Engineer: A lone cysteine sits in a loop beside a tyrosine and a glutamate on our target, coenzyme PQQ synthesis protein D (PqqD) from Cyanophyceae. The binder facing it is an antibody Fv.

Target sequence: MKEVSIPHHIYTSFFEESAVLLDAKKNIYYALNDSAADFWKLLVKSDSVEETLKEISDLYECSSTVVLKDMEALVDRLLKAGLLEIKRSNL

Starting design: VH: EVQLVQSGAEVKKPGSSVKVSCKASGGSVRNSHISWVRQAPGQGLEWMGGIIPTFDSTNYAQKFQGRVTITADESTSTAYMELSSLRSEDTAVYYCARGDKTSRIITGTSWGQGTLVTVSS VL: NFMLTQPHSVSESPGKTVTISCTRSSGSIGDGYVYWYQQRPGSAPTTVIYRNNNRPSGVPDRFSGSIDSSSNSASLTISGLKTEDEADYYCQSYDKDNEVKVFGGGTKLTVL

Predicted structure:
């Protein structure tokens, strides 16, 4: 899976079981619940999709293959919404 | 703090099926690994299978493959285990167990009270 | 697939310390987190150790868990034994490759 980053104009507030994202450019709020909130929290901490998927697999005690399949769909939705962007190498 | 409340004891004939329910109160079944574990009289704990609804992942112990079906109904916060083709050796207490989670940290396992299933002629 | 082997029974006097072993047959004990459950007669199991060495709220600090990679085992240690600690104890781990949970055979702890 391609590496991604959180655009600087996306602001995050964490709650017990959820995250609320503000797109400051569009002035739109998004809510992430369940595993989506877990993914976002771990991505903010590790700044790595690969490490985030490993931690999700560990948290839910399930295989990397199962996690990867579900999280690819999530990442695609977040990319389309502009809440994530693909990391670009300077090289 | 999630409480797991299971359905009541059942007496079954050999060859029939049983479906045991496990209702989570104070939480959801969606973001948890729900396991079914049985204990025959005087015996240890035996994992039968489990479900992770978030990832649509269901897995069974090889011993029960083909006889056990585990499902979850997220609208009622209830998990189910159905065991078919019952035999006398299926007489046991059946437990559901759920991983407790606070934010991103598992903090233990919650257990249902158990459901006695007796298989006799 | 792996198995977890526990001693069938252990006994010790009140105030003393007991250690219950849980040995993994193949692969590394470190490949999956280890949980320890206590089961008193007629009761559902309860968790005394989660994720190798953590105690749930309400579990006394005289309960501790550890991992020993050299013997490929986990251990539950109970210090300052009390008569109320008399129970069956089970270890459990996760086989991530096969996506199954594995329980040890259980250990009957007698406090004499």
């Amino acid at each position: 899976m391609k590496e991604v980053s959180i655009p600087h104009h996306i602001y995050t507030s964490f709650f017990e079981e959820s995250a609320v994202l503000l797109d400051a450019k569009k002035n739109i709020y998004y809510a992430l619940n369940d595993s989506a909130a877990d993914f976002w929290k771990l991505l903010v901490k590790s700044d790595s999709v690969e490490e985030t998927l490993k931690e999700i697999s560990d948290l839910y005690e399930c295989s990397s293959t199962v996690v990867l399949k579900d999280m690819e769909a999530l990442v695609d939705r977040l990319l389309k919404a502009g809440l994530l962007e693909i990391k670009r190498s300077n090289l | 703090e999630v409480q797991l409340v299971q359905s009541g004891a059942e007496v079954k004939k050999p060859g029939s099926s049983v479906k045991v329910s496990c209702k989570a109160s104070g939480g959801s079944v969606r973001n948890s690994h729900i396991s079914w574990v049985r204990q025959a009289p005087g015996q240890g704990l035996e994992w039968m299978g489990g479900i992770i609804p978030t990832f649509d992942s269901t897995n069974y112990a090889q011993k029960f493959q083909g006889r056990v079906t585990i499902t979850a109904d997220e609208s009622t916060s209830t998990a189910y285990m159905e065991l078919s083709s019952l035999r006398s050796e299926d007489t046991a207490v059946y437990y559901c167990a759920r991983g407790d989670k606070t934010s991103r940290i598992i903090t233990g396992t919650s257990w249902g009270q158990g459901t006695l299933v007796t298989v006799s002629s | 697939n792996f198995m977890l082997t526990q001693p069938h029974s252990v006994s010790e006097s009140p105030g003393k310390t007991v250690t219950i072993s849980c040995t993994r047959s193949s692969g590394s004990i470190g490949d999956g987190y280890v949980y320890w459950y206590q089961q008193r007669p007629g009761s559902a199991p309860t968790t005394v150790i989660y994720r190798n060495n953590n105690r749930p709220s309400g579990v006394p600090d005289r309960f501790s868990g550890s991992i020993d990679s050299s013997s490929n085992s986990a251990s539950l240690t109970i210090s300052g034994l009390k008569t109320e600690d008399e129970a069956d104890y089970y270890c459990q781990s996760y086989d991530k490759d096969n996506e199954v949970k594995v329980f040890g055979g259980g250990t009957k702890l007698t406090v004499l």

Analyst: Every structure here is a model, and every verdict on binding is a prediction drawn from it, not a measurement. Numbering is sequential along each chain. HC and LC mark the binder's heavy and light chains, and residues with neither label are the target's.

Engineer: Take R to Y at LC position 51, in CDR-L2. The arginine forms a salt bridge with D58 and a hydrogen bond to its backbone. What happens?

Analyst: The edit is expected to hurt relative to the start. The variant has no reliable pose, but the likely cost is the charge pairing, which tyrosine cannot supply.

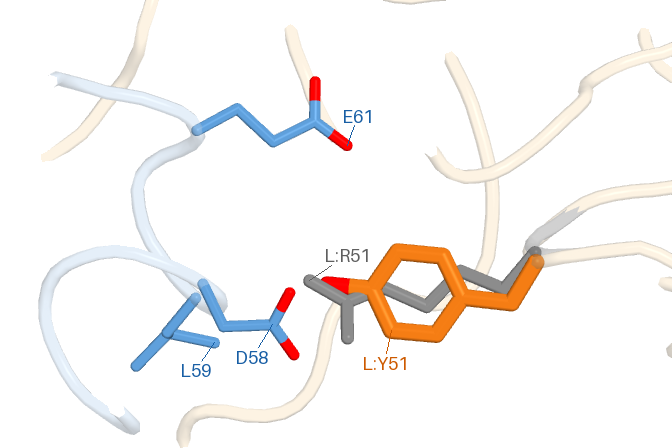
R to Y at LC position 51, overlaid on the earlier pose, with the old side chain gray, the new one orange and target D58, L59 and E61 blue. Here and below, any dashes link polar atoms that lie close in one sampled model; the discussion ignores those that don't recur across predictions.

Engineer: HC F55, in CDR-H2, lies against S35, Y60, C62, V66, V67 and D70. What about F to V at position 55?

Analyst: It comes out far behind in the prediction, with no dependable pose. Valine is hydrophobic too, but probably too short to cover this broad patch.

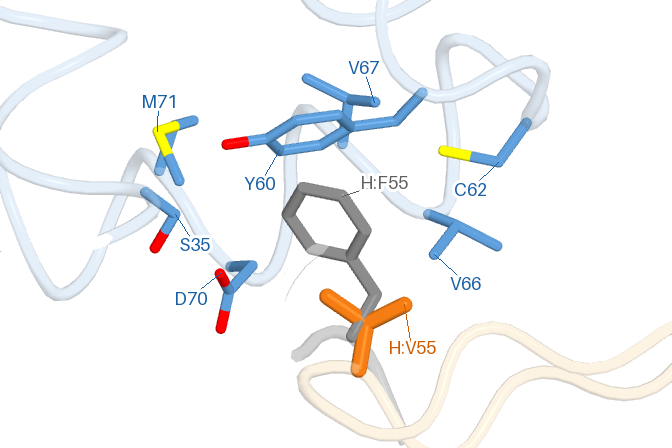
F to V at HC position 55, among target Y60, V66 and V67.

Engineer: And Y to N at LC position 33, in CDR-L1? The tyrosine rests on D58 and hydrogen-bonds to it.

Analyst: That is predicted to be damaging. The new placement is uncertain, though a shorter side chain may fail to reproduce the bond tyrosine makes in this design.

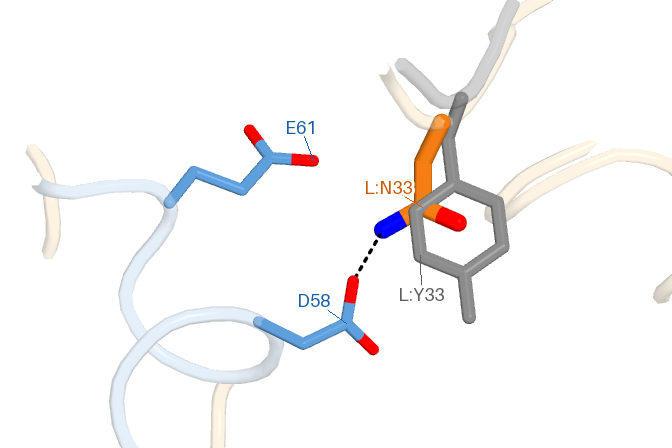
Y to N at LC position 33, near target D58 and E61.

Engineer: In CDR-L3, LC E99 touches S63 and hydrogen-bonds to it. How does E to Y at position 99 fare?

Analyst: It is expected to hurt badly, and no trustworthy pose emerges. A carboxylate accepts hydrogen bonds well, and a bulky ring may be a poor substitute beside that serine.

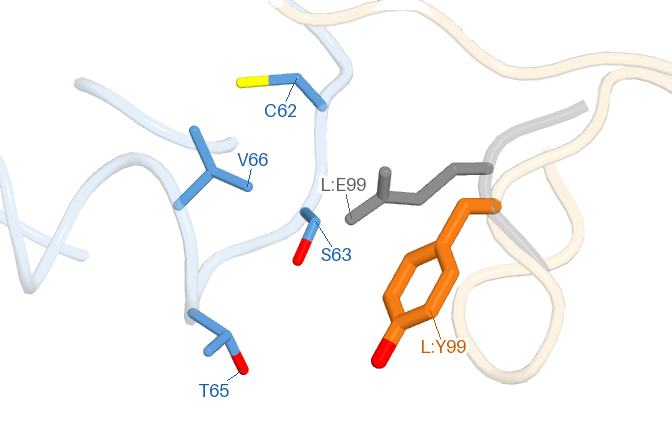
E to Y at LC position 99, beside target C62, S63 and V66.

Engineer: Back to the phenylalanine on the patch around Y60 and V67. What does F to R at HC position 55 do?

Analyst: It falls behind the start in the prediction, though less than valine does. Its contacts are unresolved. Arginine's long stem may replace some of the ring's nonpolar surface.

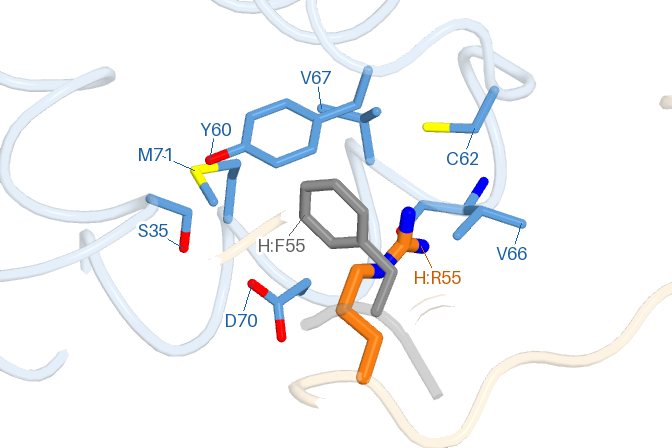
F to R at HC position 55, overlaid on the earlier pose with target Y60, V66 and V67.

Engineer: Consider H to V at HC position 33 with Y to R at LC position 35. The histidine grazes Y60 and E61, while the tyrosine contacts E61 and hydrogen-bonds to it.

Analyst: The pair is predicted to be very damaging. Arginine near a glutamate sounds attractive, but there is no reliable pose to show them pairing, and either edit could be responsible.

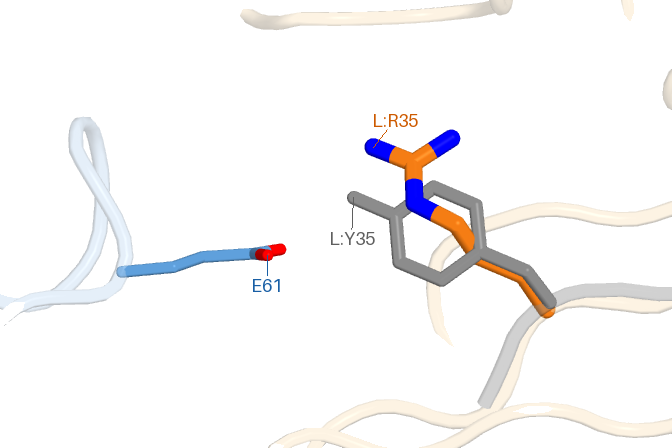
Y to R at LC position 35, overlaid on the earlier pose with target E61.

Engineer: What about T to H at HC position 102 with R to D at LC position 51? The threonine has no lasting contact, and the arginine pairs with D58.

Analyst: This variant comes out far behind in the prediction, so the start remains the running best. The geometry is uncertain. Aspartate would plausibly repel D58, but its share cannot be separated from the histidine's.

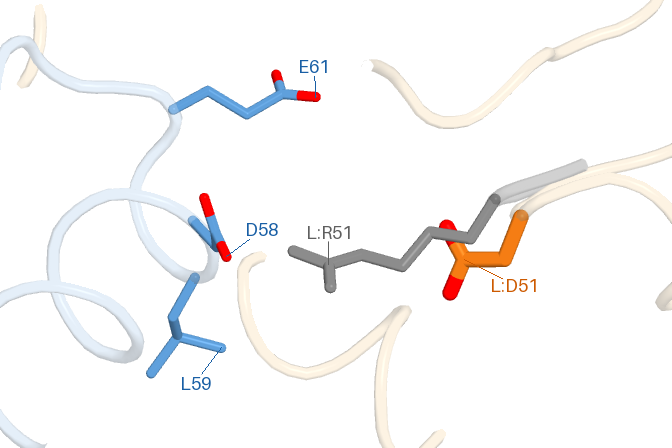
R to D at LC position 51, near target D58, L59 and E61.

Engineer: Now T to V at HC position 54 with E to D at LC position 99. The threonine only brushes S35, Y60 and D70, and the glutamate bonds to S63.

Analyst: Together they are expected to help, and both enter the running best. HC V54 settles against Y60, while LC D99 keeps the S63 contacts and adds a hydrogen bond to its backbone. Elsewhere, HC S103 bonds to E16 and LC R51 meets E61. Better nonpolar packing or a closer-fitting acid could explain the gain, but neither edit is isolated.

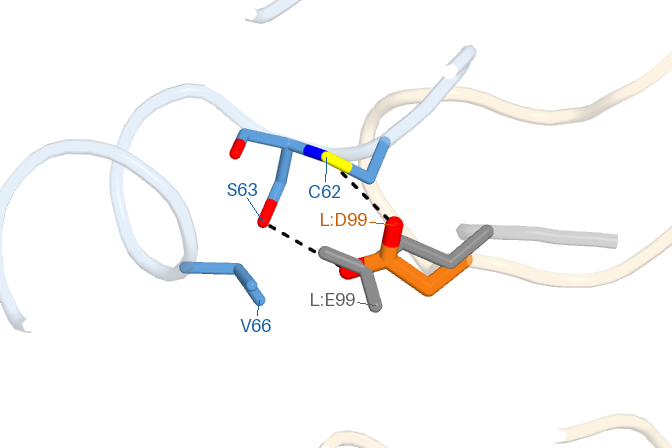
E to D at LC position 99, beside target C62, S63 and V66.

Engineer: In that design HC R104, in CDR-H3, bonds to the E16 backbone, lies against A37 and D38, and forms a salt bridge with D38, close to the positive K41. What about R to E at position 104?

Analyst: The reversal is predicted to be advantageous and is carried forward. Glutamate contacts K41 and L42 and forms a salt bridge with K45, so an acid probably suits this basic corner of a largely acidic site. HC H33 also gains bonds to the Y60 and E61 backbones. In exchange, HC F55 leaves C62, and the hydrogen bonds from HC S103 to E16 and LC Y33 to D58 disappear.

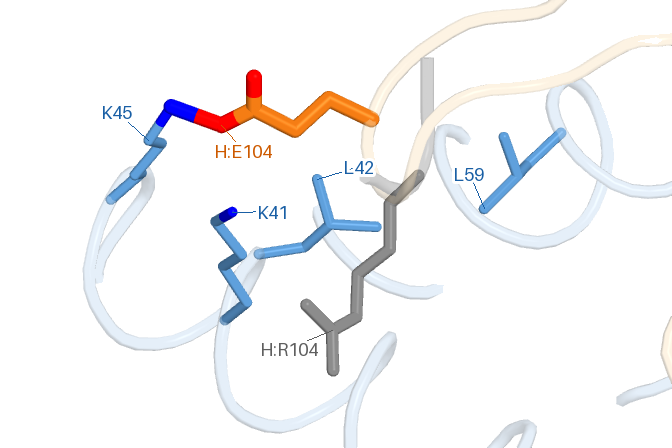
R to E at HC position 104, with the old binder overlaid on the new pose near target K41, L42 and K45.

Engineer: LC Y94, in CDR-L3, sits against E61 and C62. How does Y to L at position 94 compare?

Analyst: It comes out ahead in the prediction and joins the running best. Leucine touches the same residues, while HC F55 loses V66. A smaller side chain may fit the loop more easily, but the contacts alone do not explain the gain.

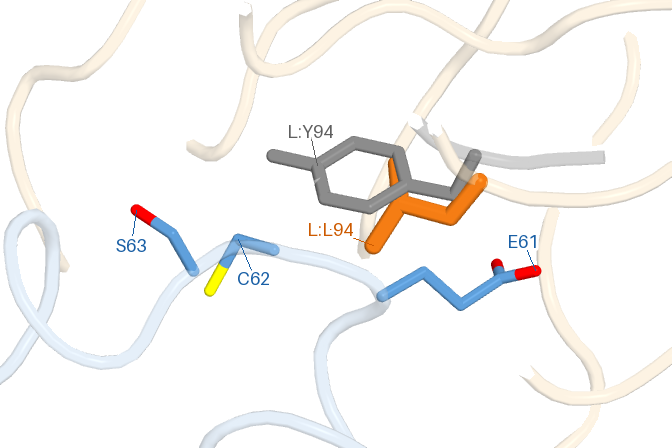
Y to L at LC position 94, against target E61, C62 and S63.

Engineer: Take I to N at HC position 106 with Y to N at LC position 33. The isoleucine touches L59 and E61, and the tyrosine now simply rests on D58.

Analyst: The combination is expected to help, and both edits stay. HC N106 hydrogen-bonds to E61 and the L59 backbone, while LC N33 hardly reaches D58. HC S103 bonds to D38 and the E16 backbone, HC F55 regains V66, and HC E104 leaves K41. A side chain with a polar group may suit the spot beside E61. The LC edit, unfavorable earlier, may cost less with the tyrosine's hydrogen bond already gone, but the credit cannot be divided.

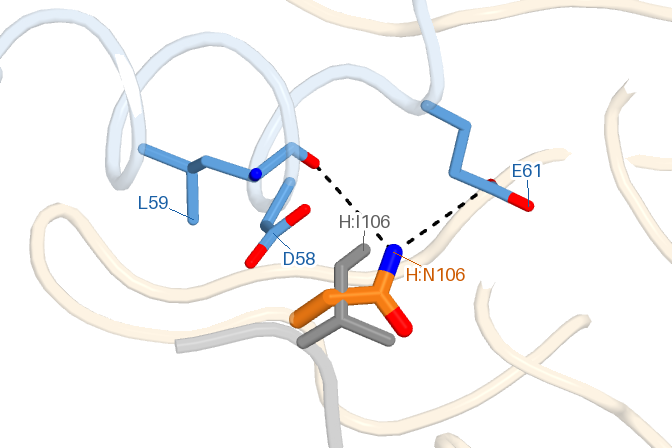
I to N at HC position 106, near target D58, L59 and E61.

Engineer: Suppose the leucine touching E61 and C62 reverts, with L to Y at LC position 94?

Analyst: That is predicted to be strongly damaging. Tyrosine keeps those contacts and even bonds to the E61 and S63 backbones, while LC Y35 bonds to E61. However, HC F55 trades V67 and M71 for I56 and C62, and HC S103 loses its E16 bond. The larger ring may shift the interface at a cost that the added hydrogen bonds do not repay.

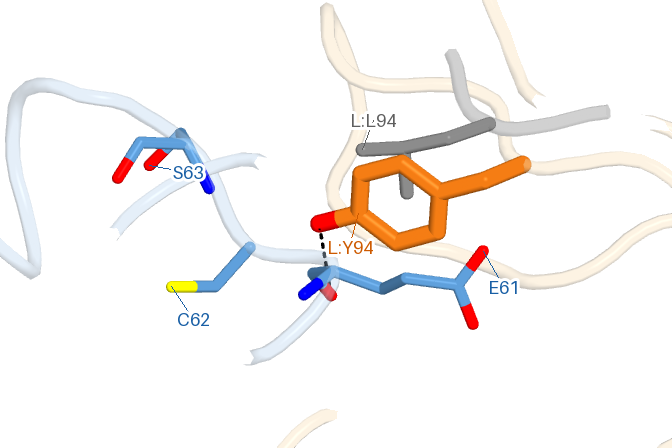
L to Y at LC position 94, against target E61, C62 and S63.

Engineer: HC S57, in CDR-H2, just skims V66. What does S to D at position 57 bring?

Analyst: The prediction puts it far behind the running best. Aspartate presses against V66, HC H33 loses its bonds to the Y60 and E61 backbones, and HC F55 loses M71. A charge against a nonpolar side chain probably sheds water without gaining a partner.

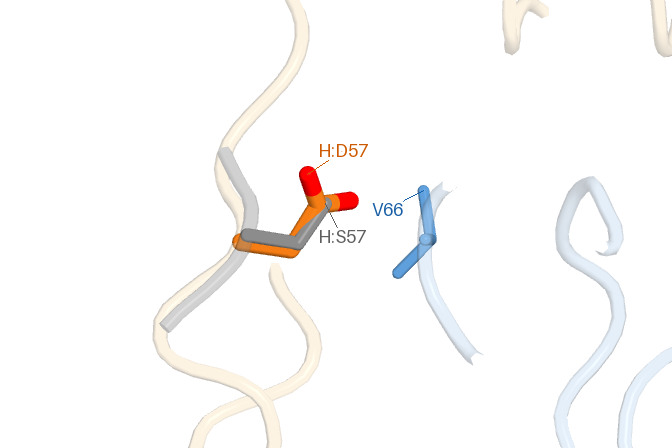
S to D at HC position 57, beside target V66.

Engineer: And S to D at HC position 57, by V66, together with N to Y at HC position 106, where asparagine bonds to E61 and the L59 backbone?

Analyst: This is expected to hurt severely as well. HC D57 again meets V66, while HC Y106 lies on L59 and E61 and bonds to E61. LC N33 and LC R51 pick up D58, but HC H33 loses its backbone bonds and HC S103 its bond to D38. Given its showing alone, the aspartate could account for the loss.

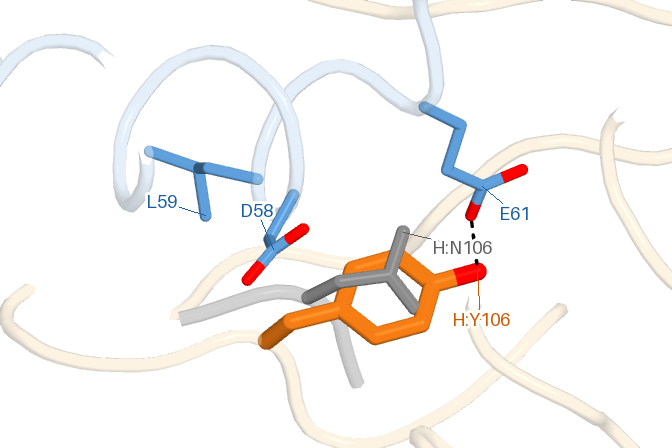
N to Y at HC position 106, near target D58, L59 and E61.

Engineer: What about F to W at HC position 55 with K to Y at HC position 101? The phenylalanine covers S35, Y60, V66, V67, D70 and M71. The lysine forms a salt bridge with D38 and runs along L59 and Y60.

Analyst: They are predicted to be highly damaging, with no credible pose. Tryptophan may crowd the patch, and tyrosine gives up the charge that pairs with D38. Either could matter.

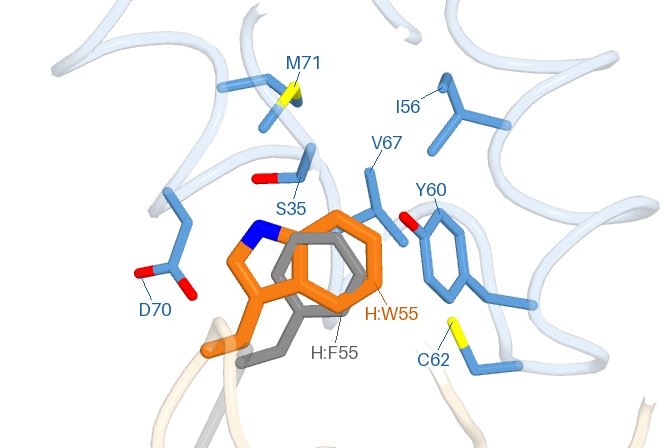
F to W at HC position 55, among target Y60, V67 and M71.

Engineer: Consider R to K at HC position 30 with S to I at HC position 57. The arginine, in CDR-H1, forms a salt bridge with D34, and the serine lightly touches V66.

Analyst: That variant comes out far behind in the prediction. Lysine keeps the salt bridge and lies against D34. Isoleucine contacts V66, but HC F55 loses that residue and HC N106 loses its bond to E61. The isoleucine may compete with the phenylalanine for room, although the lysine could contribute too.

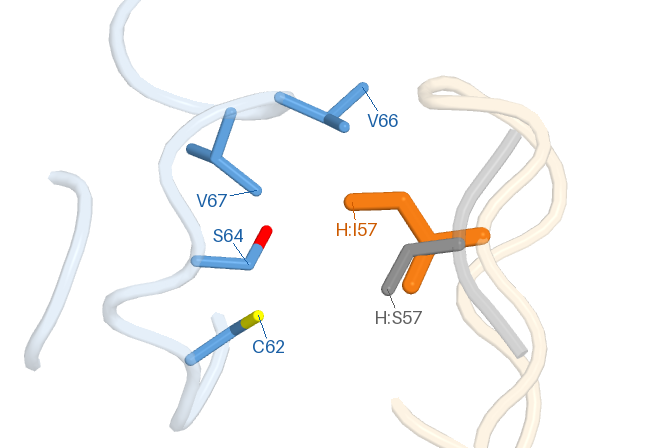
S to I at HC position 57, near target C62, V66 and V67.

Engineer: How about F to T at HC position 55, replacing the ring that spans Y60, V67, M71 and their neighbors?

Analyst: Threonine is expected to hurt greatly. Its contacts cannot be placed with confidence, but like valine it is small and branched, and presumably leaves much of the patch uncovered.

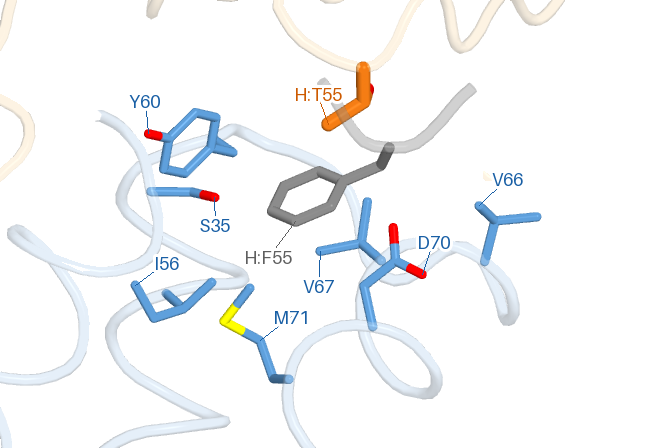
F to T at HC position 55, among target Y60, V67 and M71.

Engineer: And N to Y at HC position 106 alone, replacing the asparagine bonded to E61 and the L59 backbone?

Analyst: It is predicted to be tolerated, about level with the running best, which keeps asparagine. Tyrosine lies against L59 and E61 without those bonds. HC T102 reaches E16 and HC E104 engages D38, while HC F55 loses V66 and HC S103 loses its E16 bond and D38 packing. The gains seem to offset the losses, which also points to HC D57 as the trouble in the earlier pairing.

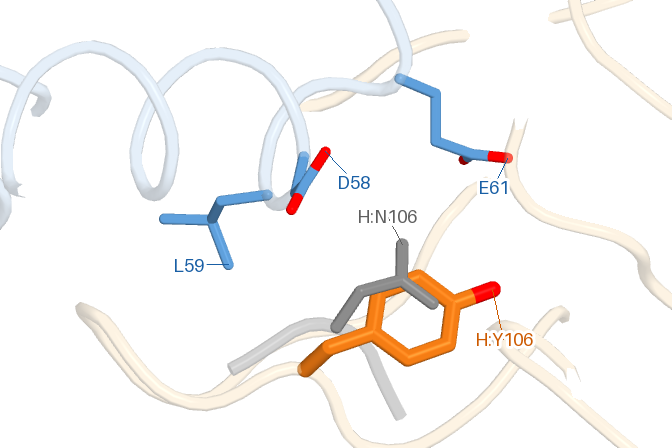
N to Y at HC position 106, beside target D58, L59 and E61.

Engineer: Which design is best overall?

Analyst: The one with T to V at position 54, R to E at position 104 and I to N at position 106 in HC, plus Y to N at position 33, Y to L at position 94 and E to D at position 99 in LC. It comes out far ahead of the start in the prediction, with a confidently modeled interface.

Its sequence: VH: EVQLVQSGAEVKKPGSSVKVSCKASGGSVRNSHISWVRQAPGQGLEWMGGIIPVFDSTNYAQKFQGRVTITADESTSTAYMELSSLRSEDTAVYYCARGDKTSEINTGTSWGQGTLVTVSS VL: NFMLTQPHSVSESPGKTVTISCTRSSGSIGDGNVYWYQQRPGSAPTTVIYRNNNRPSGVPDRFSGSIDSSSNSASLTISGLKTEDEADYYCQSLDKDNDVKVFGGGTKLTVL

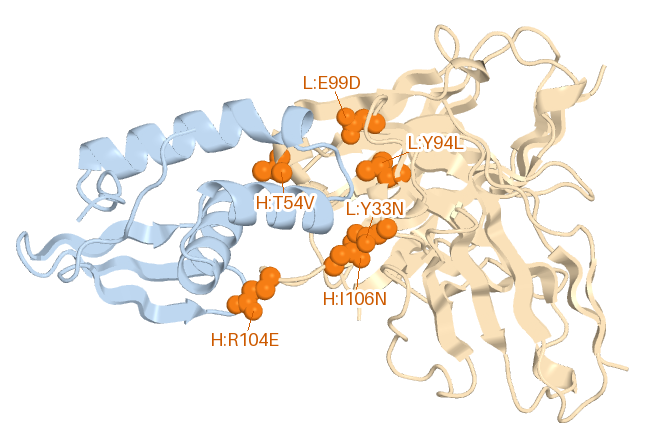
The whole final complex, with the target pale blue, the binder pale orange and side chains that differ from the start as orange spheres.

Engineer: So what does this target want from a binder?

Analyst: The predictions favor phenylalanine at HC position 55 on the patch formed by Y60, V66, V67 and M71, with HC I52 and HC V54 also against Y60. They favor charges matched locally: HC R30 with D34, HC K101 with D38, LC K96 with D58, LC K101 with E61, and an acid at HC position 104 facing K45.

Around the cysteine loop, the preferred design has leucine at LC position 94, aspartate at LC position 99 bonding to S63, and HC H33 bonding to the backbone. HC position 106 accepts asparagine or tyrosine. The predictions argue against small or charged residues at HC position 55, tyrosine at LC positions 94 and 99, and aspartate at HC position 57, where serine remains the safest choice.